The target was thioredoxin from Bacteroidota.

Target sequence: MSQKFQELINSERPVLIDFFATWCQPCKVQSSVLTSVKENVGEKARIVKIDVDQFPAIAAEYGVRGVPTLAIFKNGQLLWKESGVHDVNTLTNLLNQHA

Starting nanobody (VHH), numbered sequentially along the chain: EVQLVESGGGLVQPGGSLTLSCAASGFTFSDNGMAWYRQAPGKKRELVAGISIGGDTTYADSVKGRFTISRDNAKNSVYLQMNSLRAEDTAVYYCAATVLIGRTRPYSLFYWGQGTLVTVSS

The predicted pose of the binder on its target:
């Protein structure tokens, strides 16, 4: 797997990964939500989008069978993974919980 | 049952054109994104073009300006117009759909057709 992805998830801050595809309509909704989530959490967390068509091996490793799928990592550990669009308050609270 | 049936593949000379078609059934076509992927021998499957429910399109860099994706919601069909074909476009082309799951947190599952072979050769 990419060393860059491993370096990303080994962060001491929580990292929210958004697995998406460019032609996926609910992924567009999730992207708008993530803009607001980033405004809420600031530097306490990182938010990174992974295009499953460009990085299929990473998507497969974490069992991504549908999009969007969100995952939270900290110190290399998967803390949370769920498919579907999640709202601003849910994601903000999850990231603060693990901050 | 979701079904995606591709047609229109064949042998074509470099510089030529082909139109691929995909007939879809088993889901509400107009509510879902559609795409074309291709897989050349010994290569990973790659996205060629995608089209959203609103008609927004995306293309792989290697095909921009040469290929056009379109959809006809009345016919439950998606098309790929391929112009200025090159040898590197030789591949099996797959129709794909993201099919919405009817839940409070919507997401889409990927479905694939059987593929249609395009061979670009002199």
């Amino acid at each position: 797997m990419s060393q860059k992805f491993q370096e990303l998830i080994n962060s001491e801050r929580p990292v929210l990964i958004d697995f998406f595809a460019t032609w996926c309509q609910p992924c567009k909704v999730q992207s708008s939500v993530l803009t607001s989530v980033k405004e809420n959490v600031g530097e306490k967390a990182r938010i990174v989008k992974i295009d499953v068509d460009q990085f299929p091996a990473i998507a497969a490793e974490y069992g991504v069978r549908g999009v969007p799928t969100l995952a939270i990592f900290k110190n290399g550990q998967l803390l949370w993974k769920e498919s579907g669009v999640h709202d601003v308050n849910t994601l903000t609270n999850l990231l603060n919980q693990h901050a | 049952e979701v079904q995606l049936v591709e047609s229109g593949g064949g042998l074509v000379q470099p510089g030529g054109s082909l139109t691929l078609s995909c007939a879809a059934s088993g889901f509400t076509f107009s509510d879902n994104g559609m795409a074309w992927y291709r897989q050349a021998p010994g290569k990973k499957r790659e996205l060629v073009a995608g089209i959203s429910i609103g008609g927004d399109t995306t293309y792989a860099d290697s095909v921009k300006g040469r290929f056009t994706i379109s959809r006809d919601n009345a016919k439950n069909s998606v098309y790929l117009q391929m112009n200025s074909l090159r040898a590197e476009d030789t591949a099996v082309y797959y129709c794909a759909a993201t099919v919405l799951i009817g839940r409070t947190r919507p997401y889409s599952l990927f479905y694939w057709g059987q593929g249609t072979l395009v061979t670009v050769s002199s």

All structures and binding outcomes described here were predicted by a model, and none were measured.

## Step 1: R105V

Swapping arginine for valine in the binder's CDR3, R105V, made little difference by the score. The starting design could not be placed reliably on the target. In the variant, V105 rested against target G84, but this brought no clear advantage and the change was dropped.

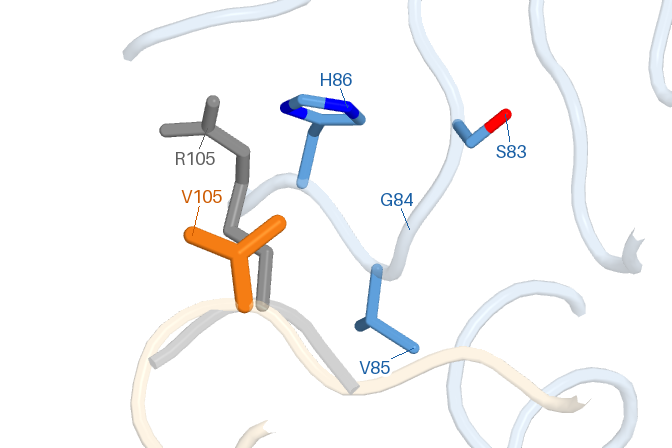
R105V near target G84, V85 and H86, with the old side chain in gray, the new one in orange and target residues in blue. Each close-up shows one of several predicted models, with close polar atoms joined by dashes; the discussion ignores those that don't recur across predictions.

## Step 2: F110Y

F110Y, which added a hydroxyl to an aromatic ring in CDR3, was expected to hurt. Neither version had a trustworthy pose, so contacts could not explain the difference. The start remained the best design so far.

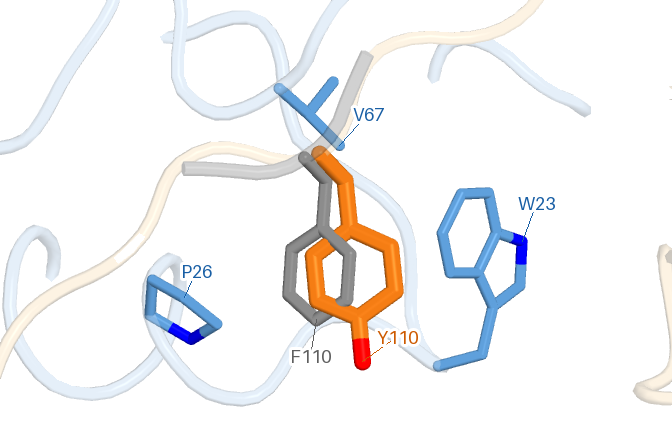
F110Y beside target W23, P26 and V67, with the old binder overlaid on the new pose.

## Step 3: T98L

With T98L, also in CDR3, the design was far superior by the score. Where the model had been unsure how the proteins met, L98 now nestled against target W23, C24 and V67. Leucine is longer than threonine and has no hydroxyl, which probably suited this hydrophobic patch. The variant became the best design so far.

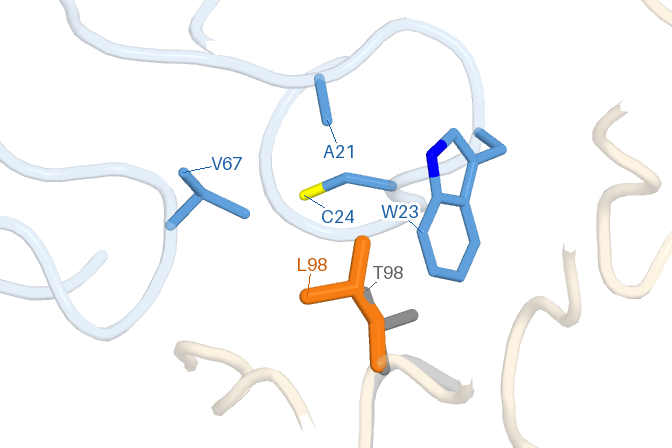
T98L with target A21, W23, C24 and V67.

## Step 4: A96W

A96W, at the base of CDR3, was expected to hurt badly. The alanine's methyl group had touched target W23, and with tryptophan there the model found no convincing complex. Most likely there was no room for a second large ring so close to the target's own.

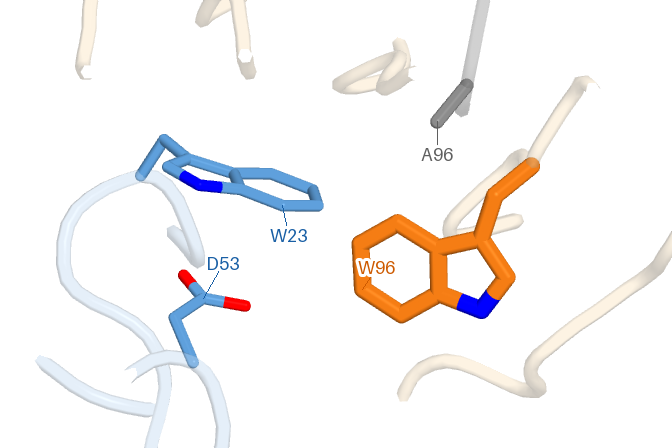
A96W near target W23 and D53.

## Step 5: P106T

The CDR3 change P106T came out about level with the best design so far and was not kept. Proline had contacted target P26 and V85, with a backbone hydrogen bond to the latter. Threonine preserved both interactions with V85 but left P26. Nearby, binder Y107 gained a hydrogen bond to the backbone of target G66, while binder R105 lost its packing against target G84, V85 and H86. The gains and losses may have cancelled.

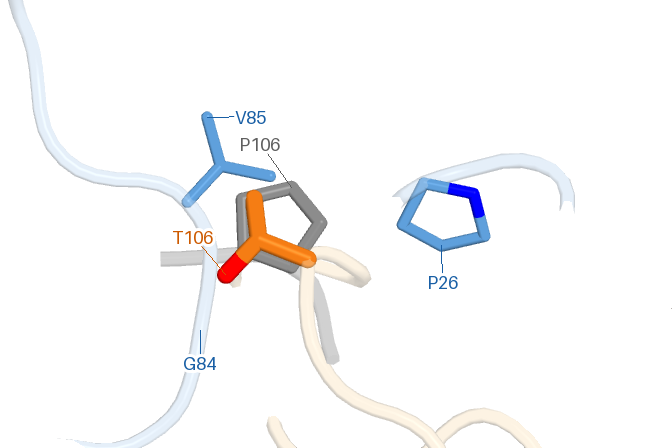
P106T alongside target P26, G84 and V85.

## Step 6: L98N

L98N was far inferior by the score. Leucine had reached target W23, C24 and V67, whereas asparagine met only W23. Binder L47 and A96 also came away from that tryptophan, although binder F110 picked up target R65. Asparagine is close to leucine in size, so its polar amide was the likely problem in this greasy spot.

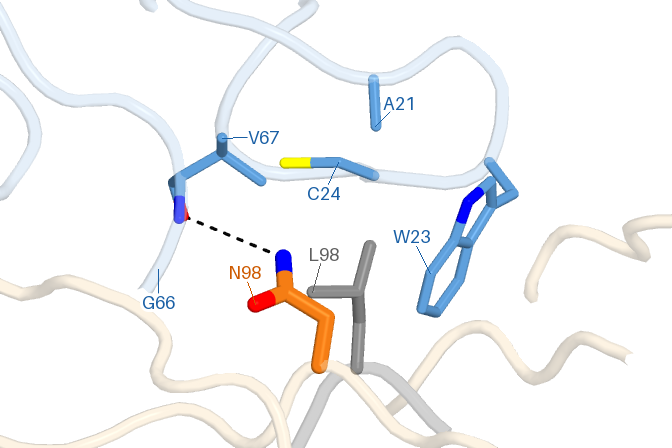
L98N among target A21, W23, C24, G66 and V67.

## Step 7: G50Y

In CDR2, G50Y was expected to hurt a great deal. The glycine had only grazed target W23, and the tyrosine variant could not be docked with confidence. A light contact can look like space to fill, but here the absence of a side chain may have been what let the target approach.

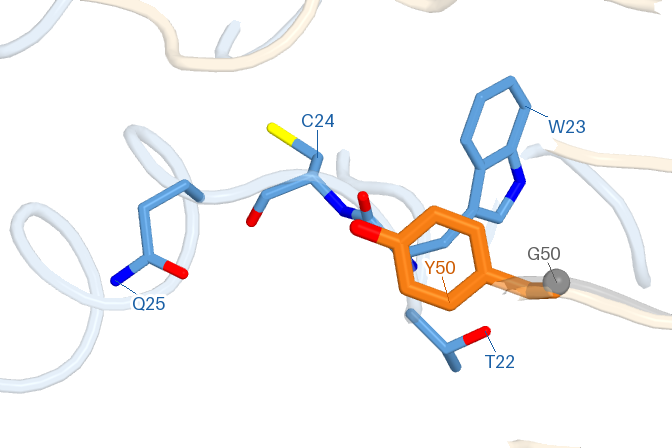
G50Y overlaid on the earlier design's pose, near target T22, W23, C24 and Q25.

## Step 8: R105Q/P106L

The CDR3 pair R105Q/P106L was roughly neutral and was set aside. Glutamine kept the arginine's contact with target G84 and its hydrogen bond to H86, but gave up packing against V85 and H86. Leucine reproduced the proline's contacts with target P26 and V85, including the backbone hydrogen bond. This stretch of the loop seemed fairly tolerant of different side chains.

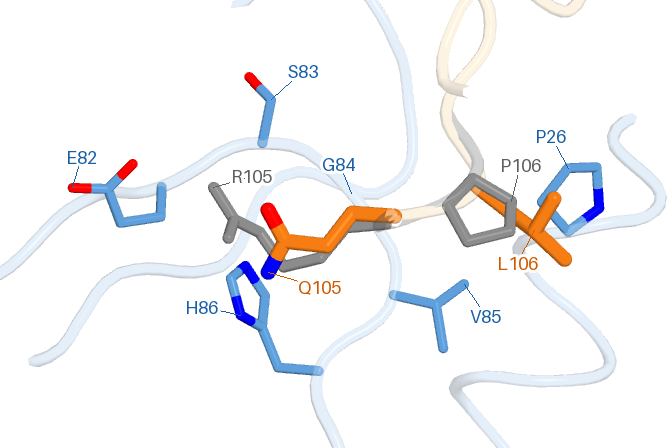
R105Q/P106L with target P26, G84, V85 and H86.

## Step 9: L109R

L109R in CDR3 was expected to help, and it joined T98L in the best design so far. Leucine had lain against target R65, while arginine only brushed R65 and G66. Binder Y107 gained a hydrogen bond to the backbone of target G66, but that bond had also appeared in step 5 with no net benefit. The contacts did not readily explain why a positive charge did well beside a target arginine.

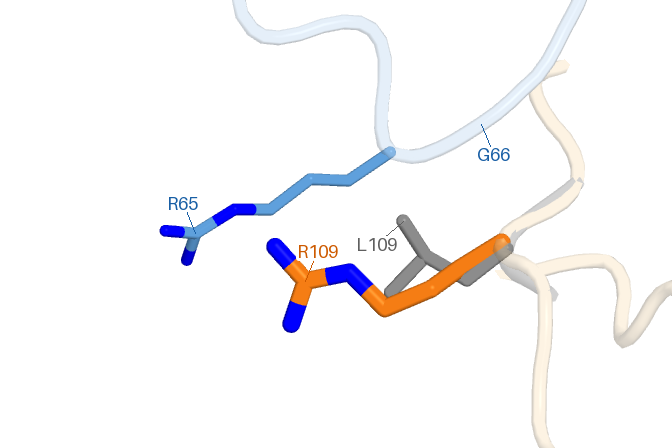
L109R next to target R65 and G66.

## Step 10: P106T/S108G

Made together in CDR3, P106T/S108G proved superior by the score, and both changes were carried forward. T106 stayed against target V85 and hydrogen bonded to its backbone, replacing the proline's backbone-to-backbone bond. Target P26 lost the proline but gained binder L100, and binder R105 stopped packing against target H86. G108 retained the serine's backbone hydrogen bond with target V67.

Glycine may have let the loop settle more comfortably. However, P106T had been tried alone only before L109R was present, so the gain could not be assigned to either change.

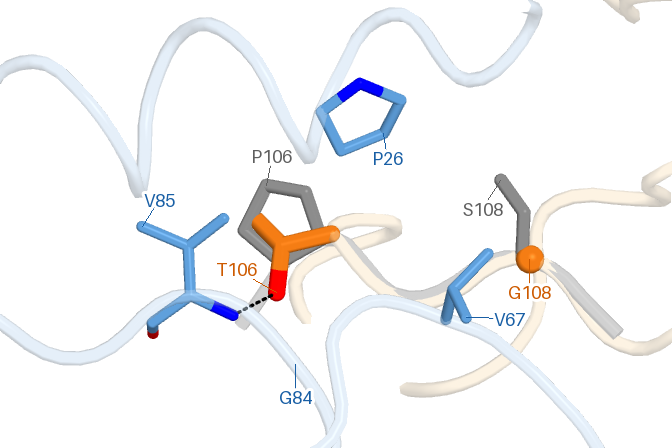
P106T/S108G beside target P26, V67, G84 and V85.

## Step 11: Y107H

Y107H left the design inferior by the score. This CDR3 tyrosine had stretched across target G66, V67, S83 and G84 and hydrogen bonded to the G66 backbone. Histidine touched only G66 and S83 and lacked that bond, and binder F110 lost its packing against target R65. The smaller ring probably could not span the same surface.

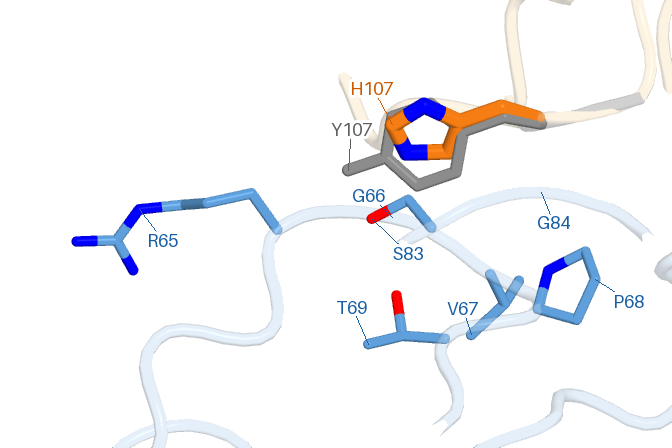
Y107H with target R65, G66, V67, S83 and G84.

## Step 12: F110Q

The model expected F110Q to hurt severely. The phenylalanine had been tucked among target W23, V52, R65, G66 and V67. Glutamine kept only the backbone hydrogen bond with R65, and binder A96 lost touch with target W23. Since the backbone bond survived, the value of this position appeared to lie largely in the ring's nonpolar packing.

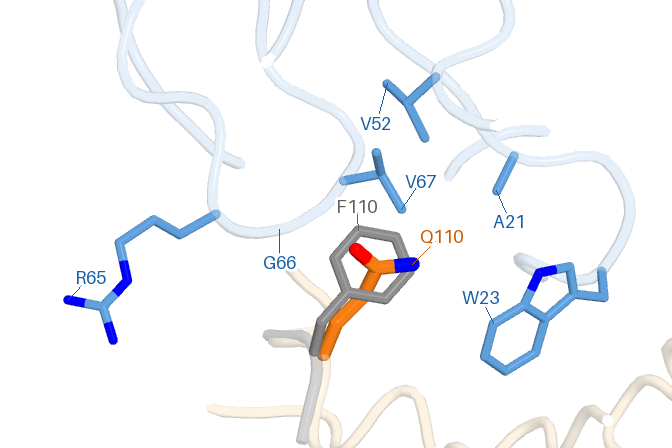
F110Q among target W23, V52, R65, G66 and V67.

## Step 13: L98R

By the score, L98R was far inferior. Arginine still reached target W23 and V67 and traded C24 for P26, but binder A96 and L100 lost their respective contacts with target W23 and P26. Placing a long, charged side chain in a hydrophobic patch was probably costly. As with asparagine, touching the patch did not mean matching its chemistry.

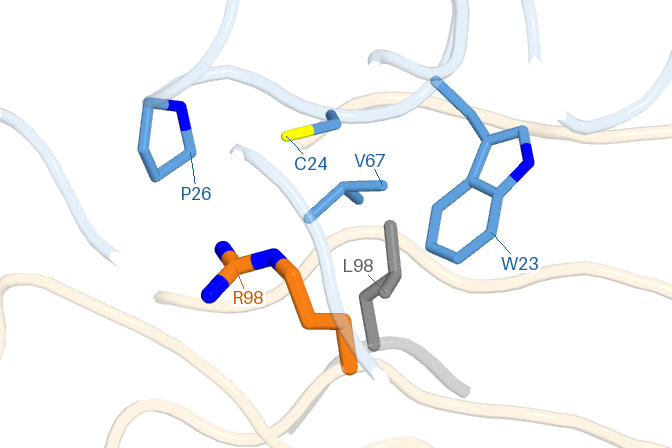
L98R near target W23, C24, P26 and V67.

## Step 14: G33I/Y107F

G33I/Y107F, pairing a CDR1 change with one in CDR3, was expected to hurt. Isoleucine contacted target W23, C24 and Q25, where glycine had hardly reached W23. Phenylalanine kept the tyrosine's packing but lost its hydrogen bond to target G66.

Farther away, binder D56 lost a salt bridge with target K28 and binder L47 left target D53, while binder K44 gained a hydrogen bond to the backbone of target Q54. The added bulk, the missing hydroxyl or both could have been responsible.

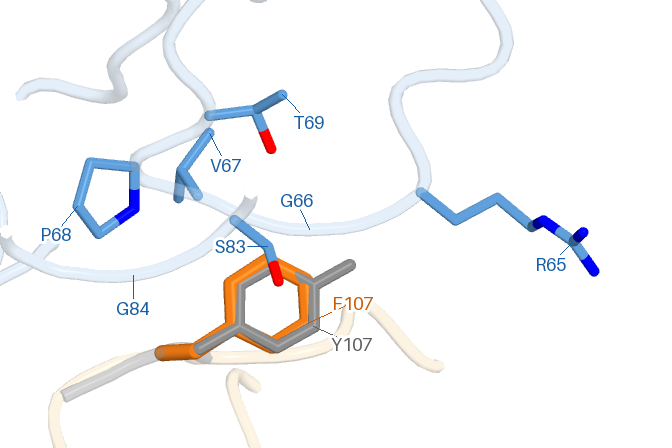
Y107F alongside target G66, V67, S83 and G84.

## Step 15: T106G/G108S

The T106G/G108S variant was inferior by the score. Without the threonine's packing and hydrogen bond to target V85, position 106 only skimmed the surface, though binder R105 formed a backbone bond with V85 instead. Serine kept the backbone bond to target V67, and binder L100 slipped off target P26. Looser packing was a plausible cause, but the two changes were not separated.

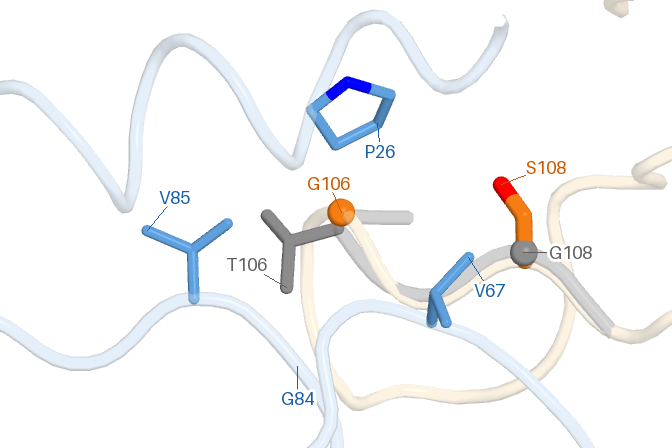
T106G/G108S with target P26, V67, G84 and V85.

## Step 16: G108S/R109K

Combining G108S/R109K was expected to hurt. The backbone bond from position 108 to target V67 persisted. Lysine made glancing contact with target R65 and G66, where arginine had held its charge close to R65, and binder T106 switched to a backbone-to-backbone bond with target V85. These small shifts explained little, although the result fitted a possible preference for glycine at 108, as did steps 10 and 15.

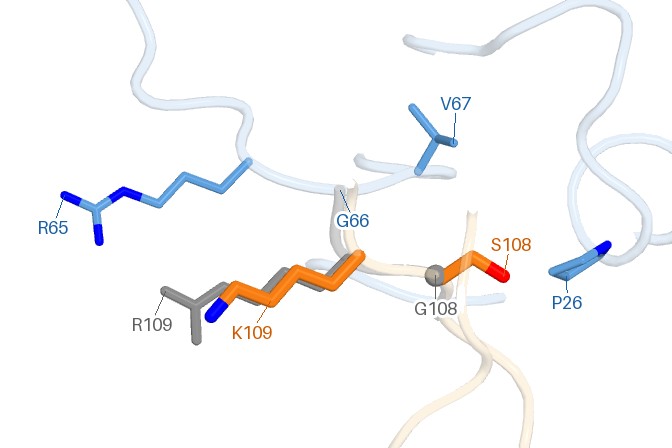
G108S/R109K near target P26, R65, G66 and V67.

## Step 17: Y107S/R109K

Y107S/R109K was inferior by the score to the best design so far. Serine touched and hydrogen bonded to target S83, but gave up the tyrosine's interactions with G66, V67 and G84. Lysine again sat at the fringe of target R65 and G66, and binder F110 lost both its packing and its backbone bond with R65. Removing the tyrosine ring may have loosened the loop, though lysine could also have contributed.

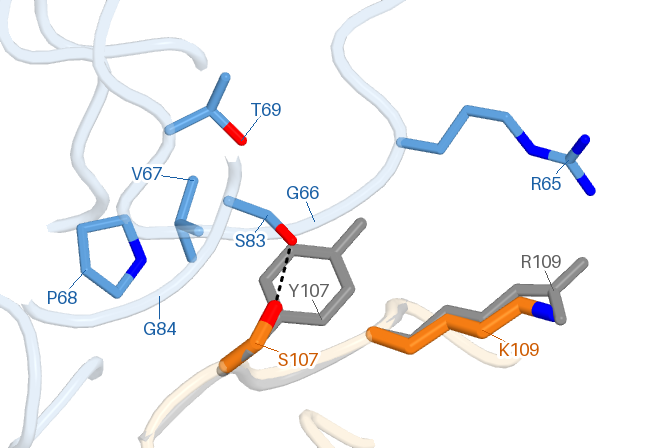
Y107S/R109K beside target R65, G66, V67, S83 and G84.

## Step 18: F110K

F110K was expected to hurt greatly. Lysine formed a salt bridge with target D53 and still touched W23, but lost the phenylalanine's contacts with V52, R65, G66 and V67, including the backbone bond. Binder A96 also parted from target W23. A new charge pair was apparently a poor exchange for a well-seated aromatic ring.

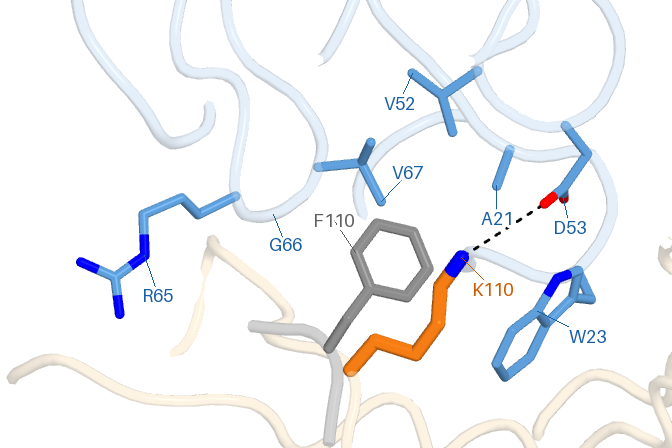
F110K with target W23, V52, D53, R65 and V67.

## Step 19: A35L/T106F

A35L/T106F, enlarging one residue in CDR1 and one in CDR3, was far inferior by the score. A35 had sat against target W23 and T106 against target V85, but the variant had no dependable pose. Position 106 had accepted leucine earlier, so crowding at W23 was a reasonable suspicion, although neither change was tested alone.

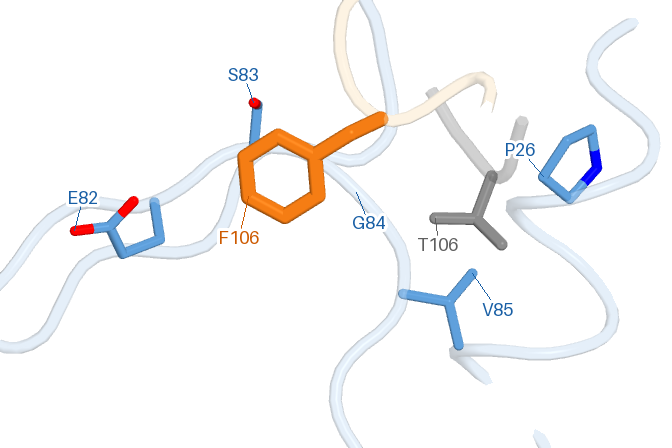
T106F overlaid on the earlier design's pose, near target P26, S83, G84 and V85.

## What the predictions favored

The best design overall came from step 10 and carried T98L/P106T/S108G/L109R. It was far superior to the start by the score, and its interface was predicted with confidence.

Final sequence: EVQLVESGGGLVQPGGSLTLSCAASGFTFSDNGMAWYRQAPGKKRELVAGISIGGDTTYADSVKGRFTISRDNAKNSVYLQMNSLRAEDTAVYYCAALVLIGRTRTYGRFYWGQGTLVTVSS

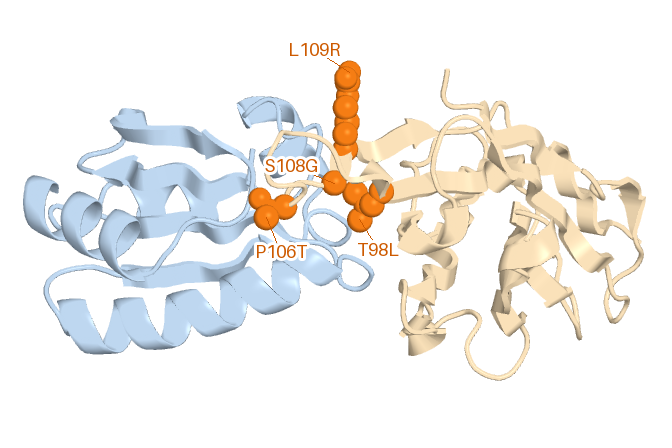
The whole final complex, with the target in pale blue, the binder in pale orange and side chains that differ from the start as orange spheres.

Above all, the predictions favored close hydrophobic packing around target W23 and V67, supplied by leucine at binder position 98 and phenylalanine at 110. The binder's small A35 and A96 also bordered that tryptophan, as did its framework residues Y37 and L47, with Y37 hydrogen bonding to target W23 and D53. In CDR2, I53 met target Q25 and D56 paired with target K28, although these framework and CDR2 contacts were never varied directly.

Along CDR3, the preferred design hydrogen bonded to the target's backbone, linking binder T106, Y107, G108 and F110 to target V85, G66, V67 and R65, respectively. Tyrosine did best at 107, and threonine at 106 with glycine at 108 was favored as a pair. Arginine was preferred to leucine at 109 for unclear reasons, while position 105 seemed forgiving.

The changes to avoid, by these predictions, were polar or charged side chains at binder positions 98 and 110, even when they offered a salt bridge, and bulky ones at 50, 96 and possibly 35, where small residues appeared to leave room for the target's tryptophan.